Target: protein regulator of cytokinesis 1 from Sciurus carolinensis, possibly one domain of it: MKKVIEAIRVELARYWNQCFYSQEQRQVFAPYYAEDYTENLLQLHDAEIVWLRNYYEVHKELFEGVQKWEESWRLFLEFERKASDPSRFTNQGGNLLKEEKQ
Starting binder, a nanobody numbered sequentially along the chain: QVQLVETGGGSVQAGDSLTLSCAASERLSDDAYLGWYRQVPGKEREPVAALRAADGRTNYADSVEGRFTISRDNAKNTMYLRMSSLKPEDTAVYYCAALDRTLYRIPLAYWGQGTQVTVSS

Structure prediction before any mutation:
């Protein structure tokens, strides 16, 4: 019972990430945090993952689009952070003034 | 319950410009994702353009970058897709979409009904 519930919890977390759940939204499914591994707890987890998989599939195109754009924005922000890093200005700083223009 | 309604679709010729509008019935949260998708018959909907409400950052599919511009008017709860230098390959049903991440118990995905854009050569 415990192993199955914990496997569903891993799946729930994966789909929560793919559907862009906030931390507060993840807490709405309170059974996730319960430690009484009963048949009722298993049934609650099974119902939730079945619903969540379907929610993802119905809107898959939207979620995949947002994921692609979030990855692009993450890479862009990392580029900006690296461009602003003082350690980049040591012996190789000749182009840095141009990189700071927005 | 937010509703999205697209307007502005139609038939144009290659090289023309067209602006689509997407009106939301209610204000979305400050961290919503706003976007345009398009669908050619027999294919899945593909992402075209996105705007992140929190910071206004935009992104575009490679096939439309430099030709299409997403924007919004918060006072009107409306987003736009300005399409210029249209090509026959841009012919599709265009859908506006939103992901409202934090106002509700779950992130809510919204789709408009779609508007047809047809570009003749």
């Amino acid at each position: 019972m415990k192993k199955v519930i914990e496997a569903i919890r891993v799946e729930l977390a994966r789909y929560w990430n793919q559907c862009f759940y906030s931390q507060e939204q993840r807490q709405v499914f309170a059974p996730y945090y319960a430690e009484d591994y009963t048949e009722n707890l298993l049934q609650l987890h099974d119902a939730e993952i079945v619903w969540l998989r379907n929610y993802y599939e119905v809107h898959k195109e939207l979620f995949e689009g947002v994921q692609k754009w979030e990855e692009s924005w993450r890479l862009f922000l990392e580029f900006e952070r690296k461009a602003s890093d003082p350690s980049r200005f040591t012996n190789q700083g000749g182009n840095l003034l141009k990189e700071e223009k927005q | 319950q937010v509703q999205l309604v697209e307007t502005g679709g139609g038939s144009v010729q290659a090289g023309d410009s067209l602006t689509l509008s997407c009106a939301a019935s209610e204000r979305l949260s400050d961290d919503a994702y706003l976007g345009w998708y398009r669908q050619v018959p027999g294919k899945e909907r593909e992402p075209v353009a996105a705007l992140r409400a929190a910071d206004g950052r935009t992104n575009y599919a490679d096939s439309v970058e430099g030709r299409f511009t997403i924007s919004r008017d918060n006072a009107k709860n409306t987003m736009y897709l300005r399409m210029s230098s249209l090509k026959p390959e841009d012919t599709a049903v265009y859908y506006c979409a939103a992901l409202d991440r934090t106002l509700y118990r779950i992130p809510l995905a919204y789709w408009g009904q779609g508007t047809q854009v047809t570009v003749s050569s």

Every structure and outcome below is computed, not measured, so real binding may turn out differently.

### Arg101Thr and Ile106Val

Both edits fall in CDR3 of the binder. In the starting design, which is the first template, Arg101 forms a backbone hydrogen bond to target Gln25, while Ile106 packs against target Tyr21, Trp51 and Tyr55.

This variant is inferior by the score, so the template stays as it is. Thr101 keeps the backbone bond to Gln25. Val106 still rests on Tyr21 and Trp51 but loses Tyr55. Valine is smaller than isoleucine and probably fills this aromatic patch less well, though the paired edits can't be scored apart.

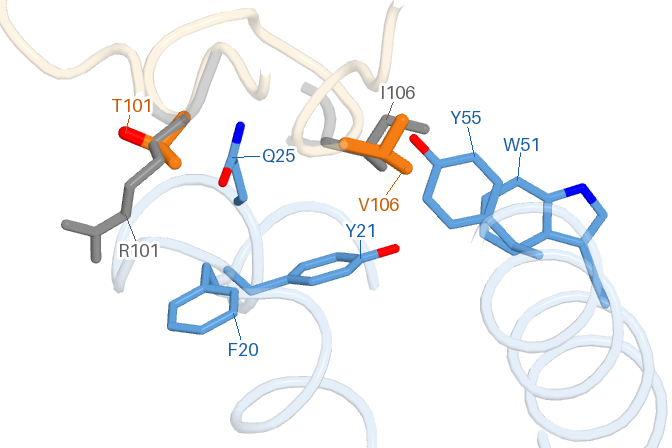
Close-up of Arg101Thr and Ile106Val with target residues Phe20, Tyr21, Gln25, Trp51 and Tyr55; old side chains are gray, new ones orange and target residues blue. Dashes in these pictures mark polar contacts in a single prediction; some don't hold up in repeat predictions, and the text doesn't count them.

### Arg101Leu

The same CDR3 position gets a different edit, this time alone. Arg101 offers the target a backbone hydrogen bond to Gln25, and its charged side chain has no listed partner there.

The calculation favors this one, and Arg101Leu enters the template. Leu101 makes only marginal contact with target Phe20 and Gln25, and neighboring Thr102 picks up the backbone bond to Gln25. Elsewhere, binder Glu44 and Arg45 lose contacts with target Glu61, including a salt bridge. The contacts alone don't account for the gain; removing an unpaired charge beside Phe20 may help.

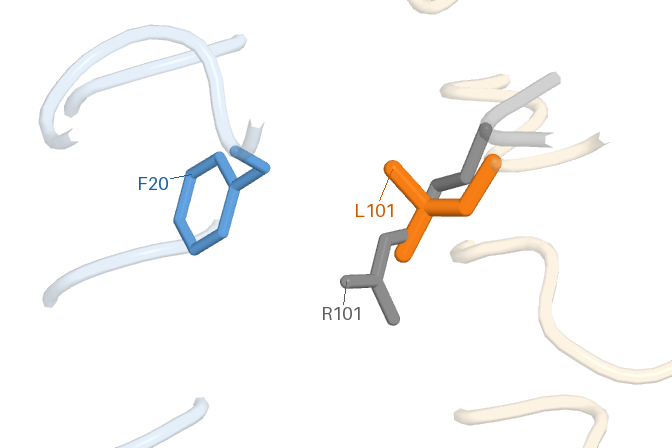
Close-up of Arg101Leu with target residue Phe20.

### Leu103Gly and Tyr104Asp

Two more CDR3 edits arrive together. Leu103 lies at the edge of target Glu24 and Gln25, touching them only lightly. Tyr104 makes a backbone hydrogen bond to Gln25.

The modelled interface improves, and both edits join the template. Gly103 now makes the backbone bond to Gln25, while Asp104 has only slight contact with Gln25 and Val28. Farther away, binder Arg45 regains its salt bridge with target Glu61, and Tyr33 and Arg52 now pack on target Trp69. Losing a greasy side chain next to polar Glu24 and Gln25 may cost little, but nothing here separates the two edits.

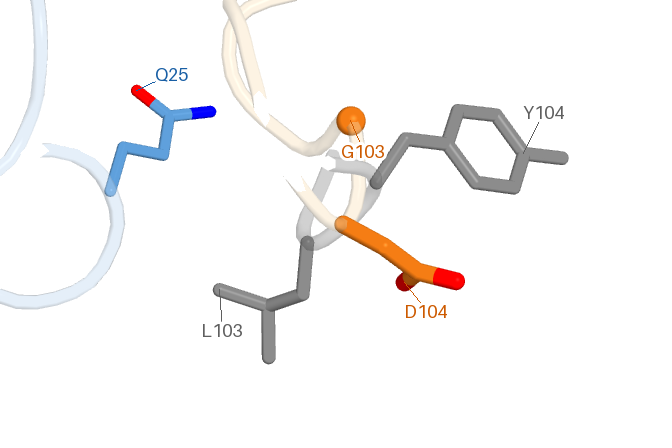
Close-up of Leu103Gly and Tyr104Asp near target residue Gln25, with the old binder laid onto the new pose.

### Leu99Val and Leu108Phe

Leu99, in CDR3, packs on four target residues: Phe20, Leu62, Phe63 and Val66. Leu108, in the same loop, just grazes target Tyr55.

Predicted binding is much weaker, and the template is unchanged. Val99 keeps only Leu62 from its original set, whereas Phe108 touches Tyr55 as lightly as leucine did. The visible loss is therefore at 99, where the shorter valine probably buries less nonpolar surface, although the larger ring at 108 can't be cleared of blame.

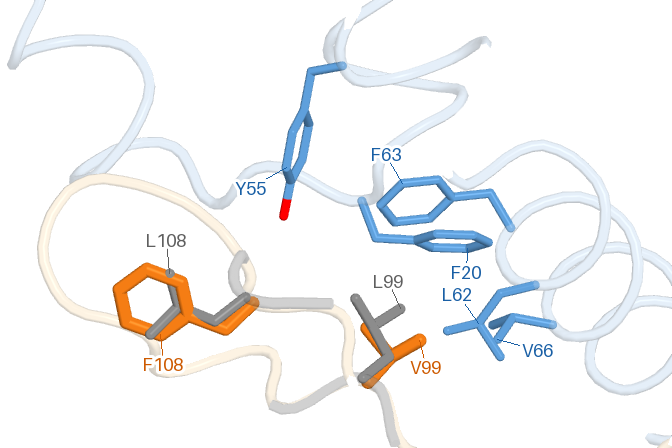
Close-up of Leu99Val and Leu108Phe with target residues Phe20, Tyr55, Leu62, Phe63 and Val66.

### Pro107Asn

Pro107 sits in CDR3, packing on target Tyr21 and Gln25 and making a backbone hydrogen bond to target Tyr55. The single edit replaces it with asparagine.

The variant scores far below the template, which is kept. The model doesn't settle on a trustworthy placement, so new contacts for Asn107 aren't worth reading. One plausible factor is the swap of a nonpolar side chain for a polar one against Tyr21.

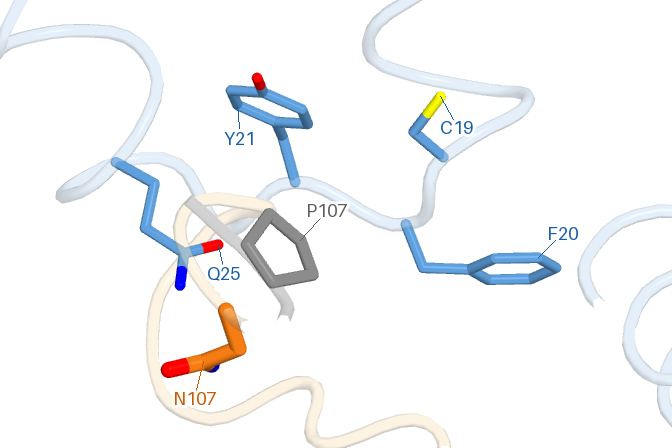
Close-up of Pro107Asn, with the variant laid onto the earlier design's pose, and target residues Cys19, Phe20, Tyr21 and Gln25.

### Thr58Val

Thr58 is in CDR2. In the current template it only brushes target Trp69, and this edit exchanges its hydroxyl for a methyl group.

The score hardly moves, and the template is retained. Val58 has the same faint contact with Trp69. With so little of the side chain engaged, its polarity probably matters little here.

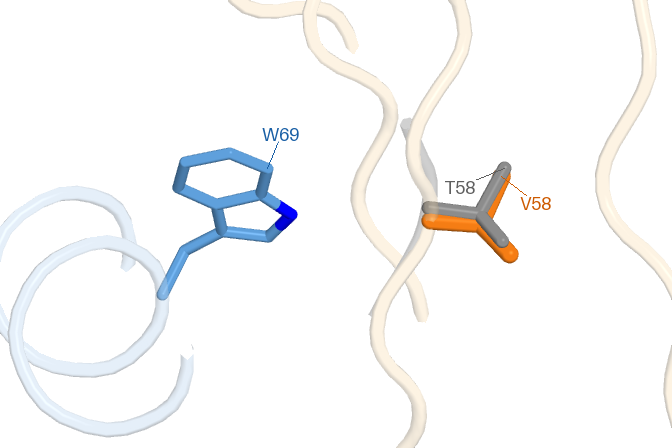
Close-up of Thr58Val with target residue Trp69.

### Thr58Ser

Here the same CDR2 threonine, still at the margin of target Trp69, becomes serine. The hydroxyl remains and a methyl group goes.

By the calculation this is level with the template, which carries on unaltered. Ser58 touches Trp69 just as lightly. A small change in size seems to matter as little as the change in polarity did.

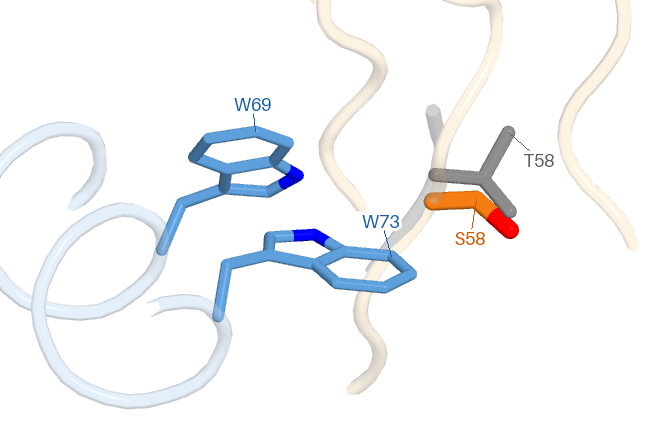
Close-up of Thr58Ser with target residues Trp69 and Trp73.

### Leu51Met, Thr58Phe and Ala109Tyr

This variant combines two CDR2 edits with one in CDR3. Leu51 and Thr58 each lie at the fringe of target Trp69. Ala109 packs on target His59 and makes a backbone hydrogen bond to target Tyr55.

The modelled interface deteriorates badly, and none of the edits is kept. The whole pose shifts. Met51 grazes target Trp73, Phe58 packs on target Leu96, and Tyr109 gains packing on Tyr55 plus a hydrogen bond to His59, but the backbone bond to Tyr55 is gone. The added bulk at 58 and 109 may be what displaces the binder; the trio can't be untangled.

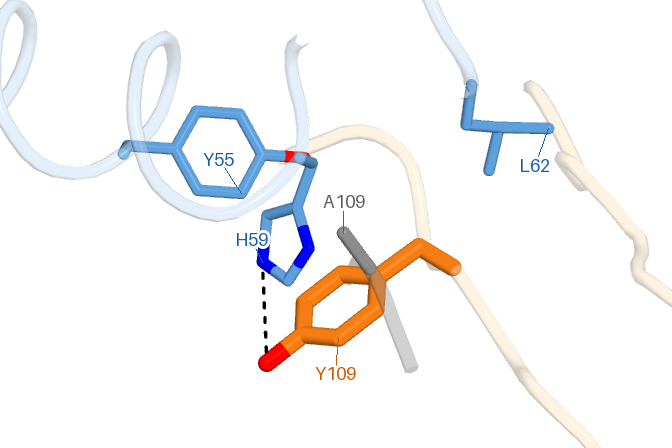
Close-up of Ala109Tyr with target residues Tyr55, His59 and Leu62.

### Ala50Ile, Arg57Val and Thr58Val

All three edits are in CDR2. Ala50 packs on target Trp69, Arg57 packs on target Trp69 and Trp73, and Thr58 barely reaches Trp69.

This variant is superior by the score, and all three edits enter the template. Ile50 packs on both Gly65 and Trp69 and adds a backbone hydrogen bond to Trp69. Val57 keeps both tryptophans and also gains a backbone bond to Trp69. Val58 is as peripheral as before, matching its neutral result alone. More nonpolar surface facing the tryptophans is a likely contributor, but the shares of 50 and 57 remain unknown.

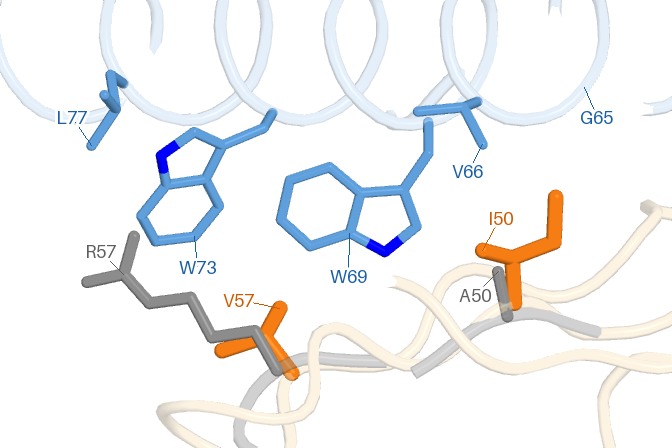
Close-up of Arg57Val and Ala50Ile with target residues Gly65, Val66, Trp69, Trp73 and Leu77.

### Leu101Phe and Gly103Ser

Back in CDR3, both template residues, Leu101 and Gly103, make backbone hydrogen bonds to target Gln25.

The result is a near tie, so the template stands. Phe101 packs on target Phe20 but no longer shows the bond to Gln25; Ser103 keeps its own. Binder Arg105 also loses its packing on target Val28. The new ring-to-ring contact may simply be offset by these losses.

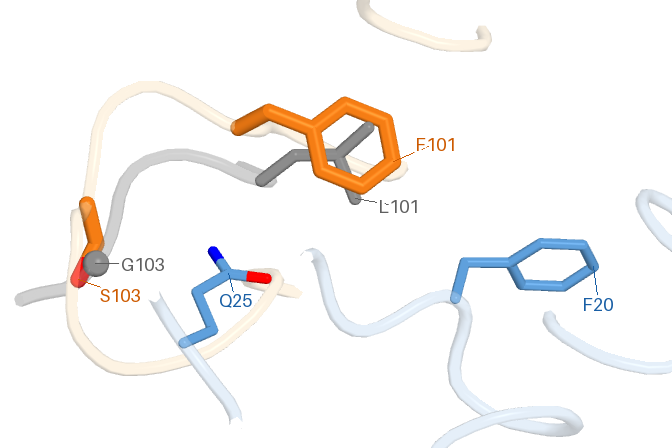
Close-up of Leu101Phe and Gly103Ser with target residues Phe20 and Gln25.

### Arg52Gln, Leu108Arg and Tyr110Gln

Arg52, in CDR2, packs on target Trp69. In CDR3, Leu108 lightly touches target Tyr55 and Tyr110 lightly touches target Leu62.

The calculation strongly disfavors this variant, and the template is unchanged. Yet Gln52 still packs on Trp69, and Arg108 and Gln110 retain the same slight contacts as their predecessors. The contacts don't explain the drop, and the three edits can't be ranked by blame.

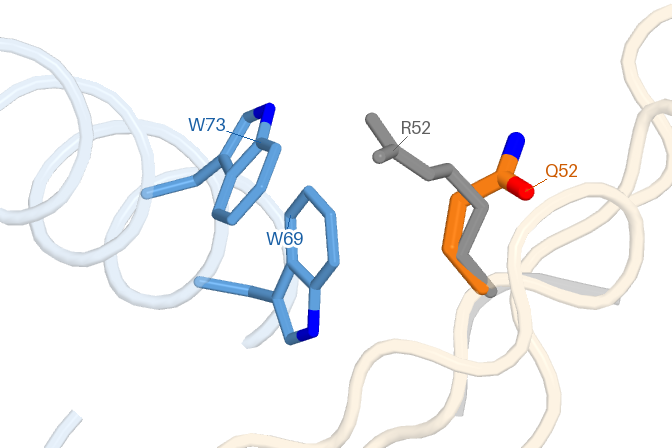
Close-up of Arg52Gln with target residues Trp69 and Trp73.

### Ile106Asn and Ala109Trp

Ile106 packs on target Tyr21, Trp51 and Tyr55. Its CDR3 neighbor Ala109 packs on target His59 and makes a backbone hydrogen bond to Tyr55. Both are edited here.

The variant scores below the template and is dropped. Asn106 still meets all three aromatic residues. Trp109 spreads over His59, Leu62, Phe63 and Val66, but the backbone bond to Tyr55 disappears, as do two packing contacts elsewhere. A polar asparagine is probably a poor match for the aromatic patch, though Trp109 may share responsibility.

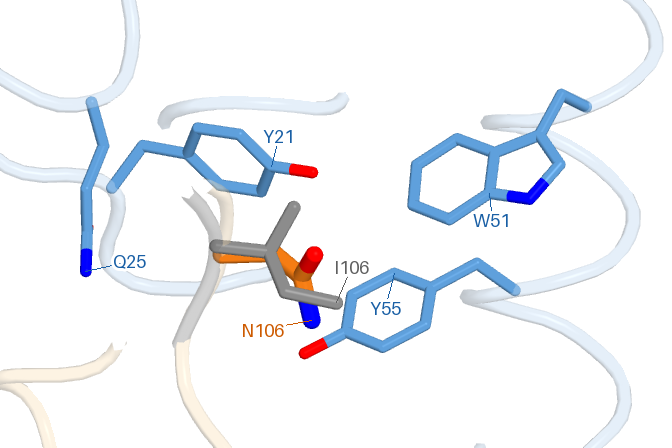
Close-up of Ile106Asn with target residues Tyr21, Gln25, Trp51 and Tyr55.

### Tyr33Asn, Leu101Gln and Ala109Val

Tyr33, in CDR1, packs on target Val66 and Trp69 and hydrogen-bonds to target Glu70. In CDR3, Leu101 has its backbone bond to Gln25, and Ala109 has its packing on His59 and backbone bond to Tyr55.

Predicted binding is far weaker, leaving the template in place. The pose shifts. Asn33 keeps only Val66, Gln101 just skims Phe20 and Gln25, and Val109 packs on His59, Leu62 and Phe63 without the bond to Tyr55. Losing the aromatic ring at 33 is a likely part of the damage, but three edits moved at once.

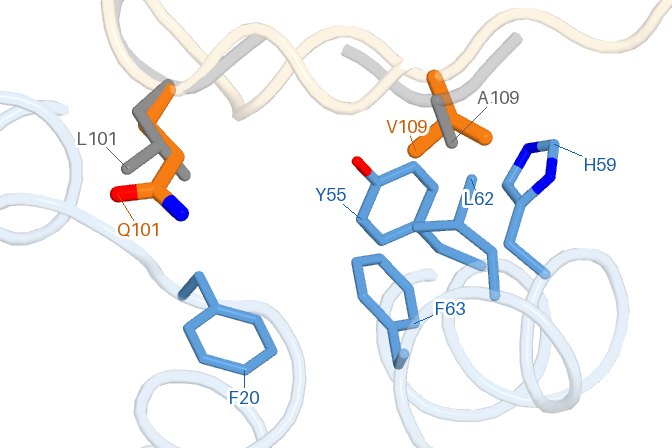
Close-up of Ala109Val and Leu101Gln with target residues Phe20, Tyr55, His59, Leu62 and Phe63.

### Ala98Val

Ala98 lies near the start of CDR3 and has only a marginal contact with target Leu62. This lone edit makes it slightly larger.

The score is essentially unchanged, and alanine stays in the template. Val98 touches Leu62 no more firmly. Nearby, binder Ala97 gains packing on Leu62, while Tyr37 loses packing on target Glu61 and Asn59 loses a hydrogen bond to target Ser72. These small gains and losses may roughly cancel.

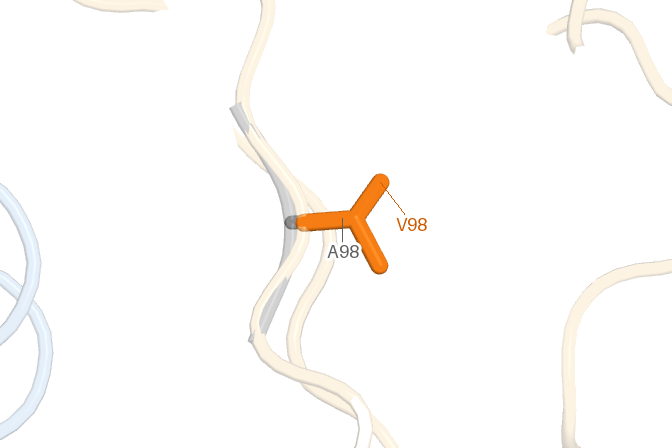
Close-up of Ala98Val, with no target residue close enough to be drawn.

### Ile50Ala, Ala53Ile and Ile106Pro

In CDR2, Ile50 packs on target Gly65 and Trp69 with a backbone bond to Trp69, while Ala53 has no steady target contact. In CDR3, Ile106 packs on Tyr21, Trp51 and Tyr55.

This variant is inferior by a wide margin, and the template holds. Ala50 retains only its packing on Trp69. Ile53 still finds no steady partner, and Pro106 keeps all three aromatic contacts. The smaller side chain at 50 is the clearest visible loss, but its share of the drop is unproven.

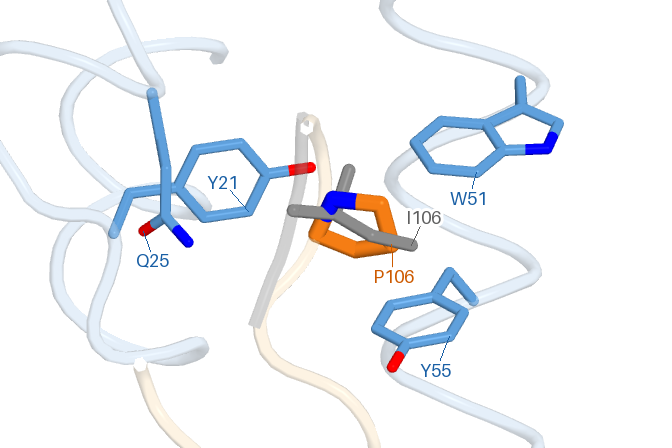
Close-up of Ile106Pro with target residues Tyr21, Gln25, Trp51 and Tyr55.

### Ile50Ala and Leu101Gln

Ile50 is edited to alanine again, now alongside Leu101. The template residues supply packing on Gly65 and Trp69, a backbone bond to Trp69, and a backbone bond to Gln25.

The variant scores far below the template, which again remains. Ala50 packs only on Trp69. Gln101 keeps the bond to Gln25 and adds a side-chain hydrogen bond to the backbone of Phe20, and binder Arg52 forms a salt bridge with target Glu70. Those polar gains evidently don't compensate in the prediction. Reduced nonpolar contact at 50 is a reasonable suspect, with Gln101 not excluded.

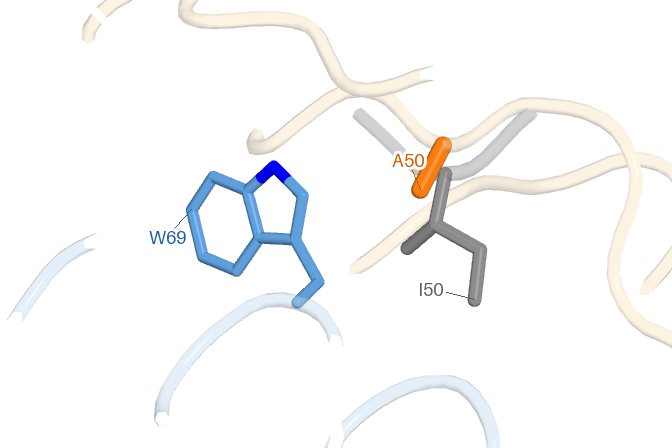
Close-up of Ile50Ala near target residue Trp69, with the old binder laid onto the new pose.

### The overall best design

The best design is the template formed by Ala50Ile, Arg57Val and Thr58Val on top of Arg101Leu, Leu103Gly and Tyr104Asp. It scores far above the starting nanobody, with a confidently modelled interface.

Final sequence: QVQLVETGGGSVQAGDSLTLSCAASERLSDDAYLGWYRQVPGKEREPVAILRAADGVVNYADSVEGRFTISRDNAKNTMYLRMSSLKPEDTAVYYCAALDLTGDRIPLAYWGQGTQVTVSS

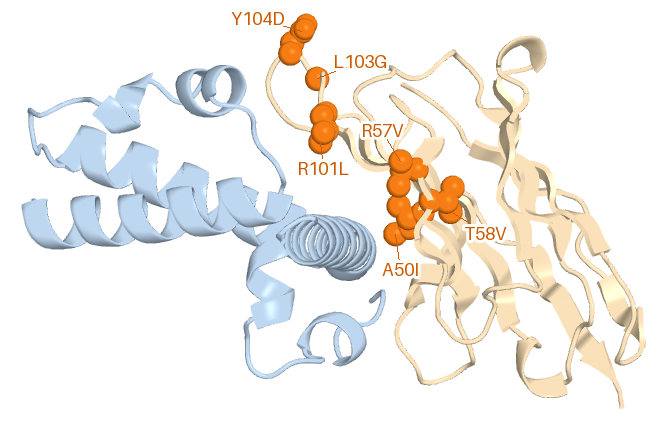
The whole final complex, with the target pale blue, the binder pale orange, and the side chains that differ from the start shown as orange spheres.

### What this target wants from a binder

The predictions favor nonpolar CDR2 side chains against target Trp69 and Trp73: isoleucine at 50 and valine at 57. Both variants that return 50 to alanine fall far behind, though each carries other edits. Position 58 tolerates serine or valine; phenylalanine appeared only in a failing combination.

In CDR3, keep Leu99 for the patch of Phe20, Leu62, Phe63 and Val66, and Ile106 for Tyr21, Trp51 and Tyr55. Valine, asparagine and proline at 106 all came in losing variants, always with company. Pro107 has the clearest support, since changing it alone to asparagine is heavily disfavored.

At 101, leucine beats arginine in a direct comparison, and phenylalanine seems tolerable. Gly103 and Asp104 help as a pair. Keep Ala109 small: tyrosine, tryptophan and valine there all lost the backbone bond to Tyr55 in losing variants. Tyr33 is worth keeping for its packing and its bond to Glu70, and Arg52 is best left alone, although neither was tested singly.

Above all, avoid trimming or adding polarity to side chains that pack on the aromatic and nonpolar patches, and be wary of extra bulk at 109. More contacts don't guarantee a better prediction.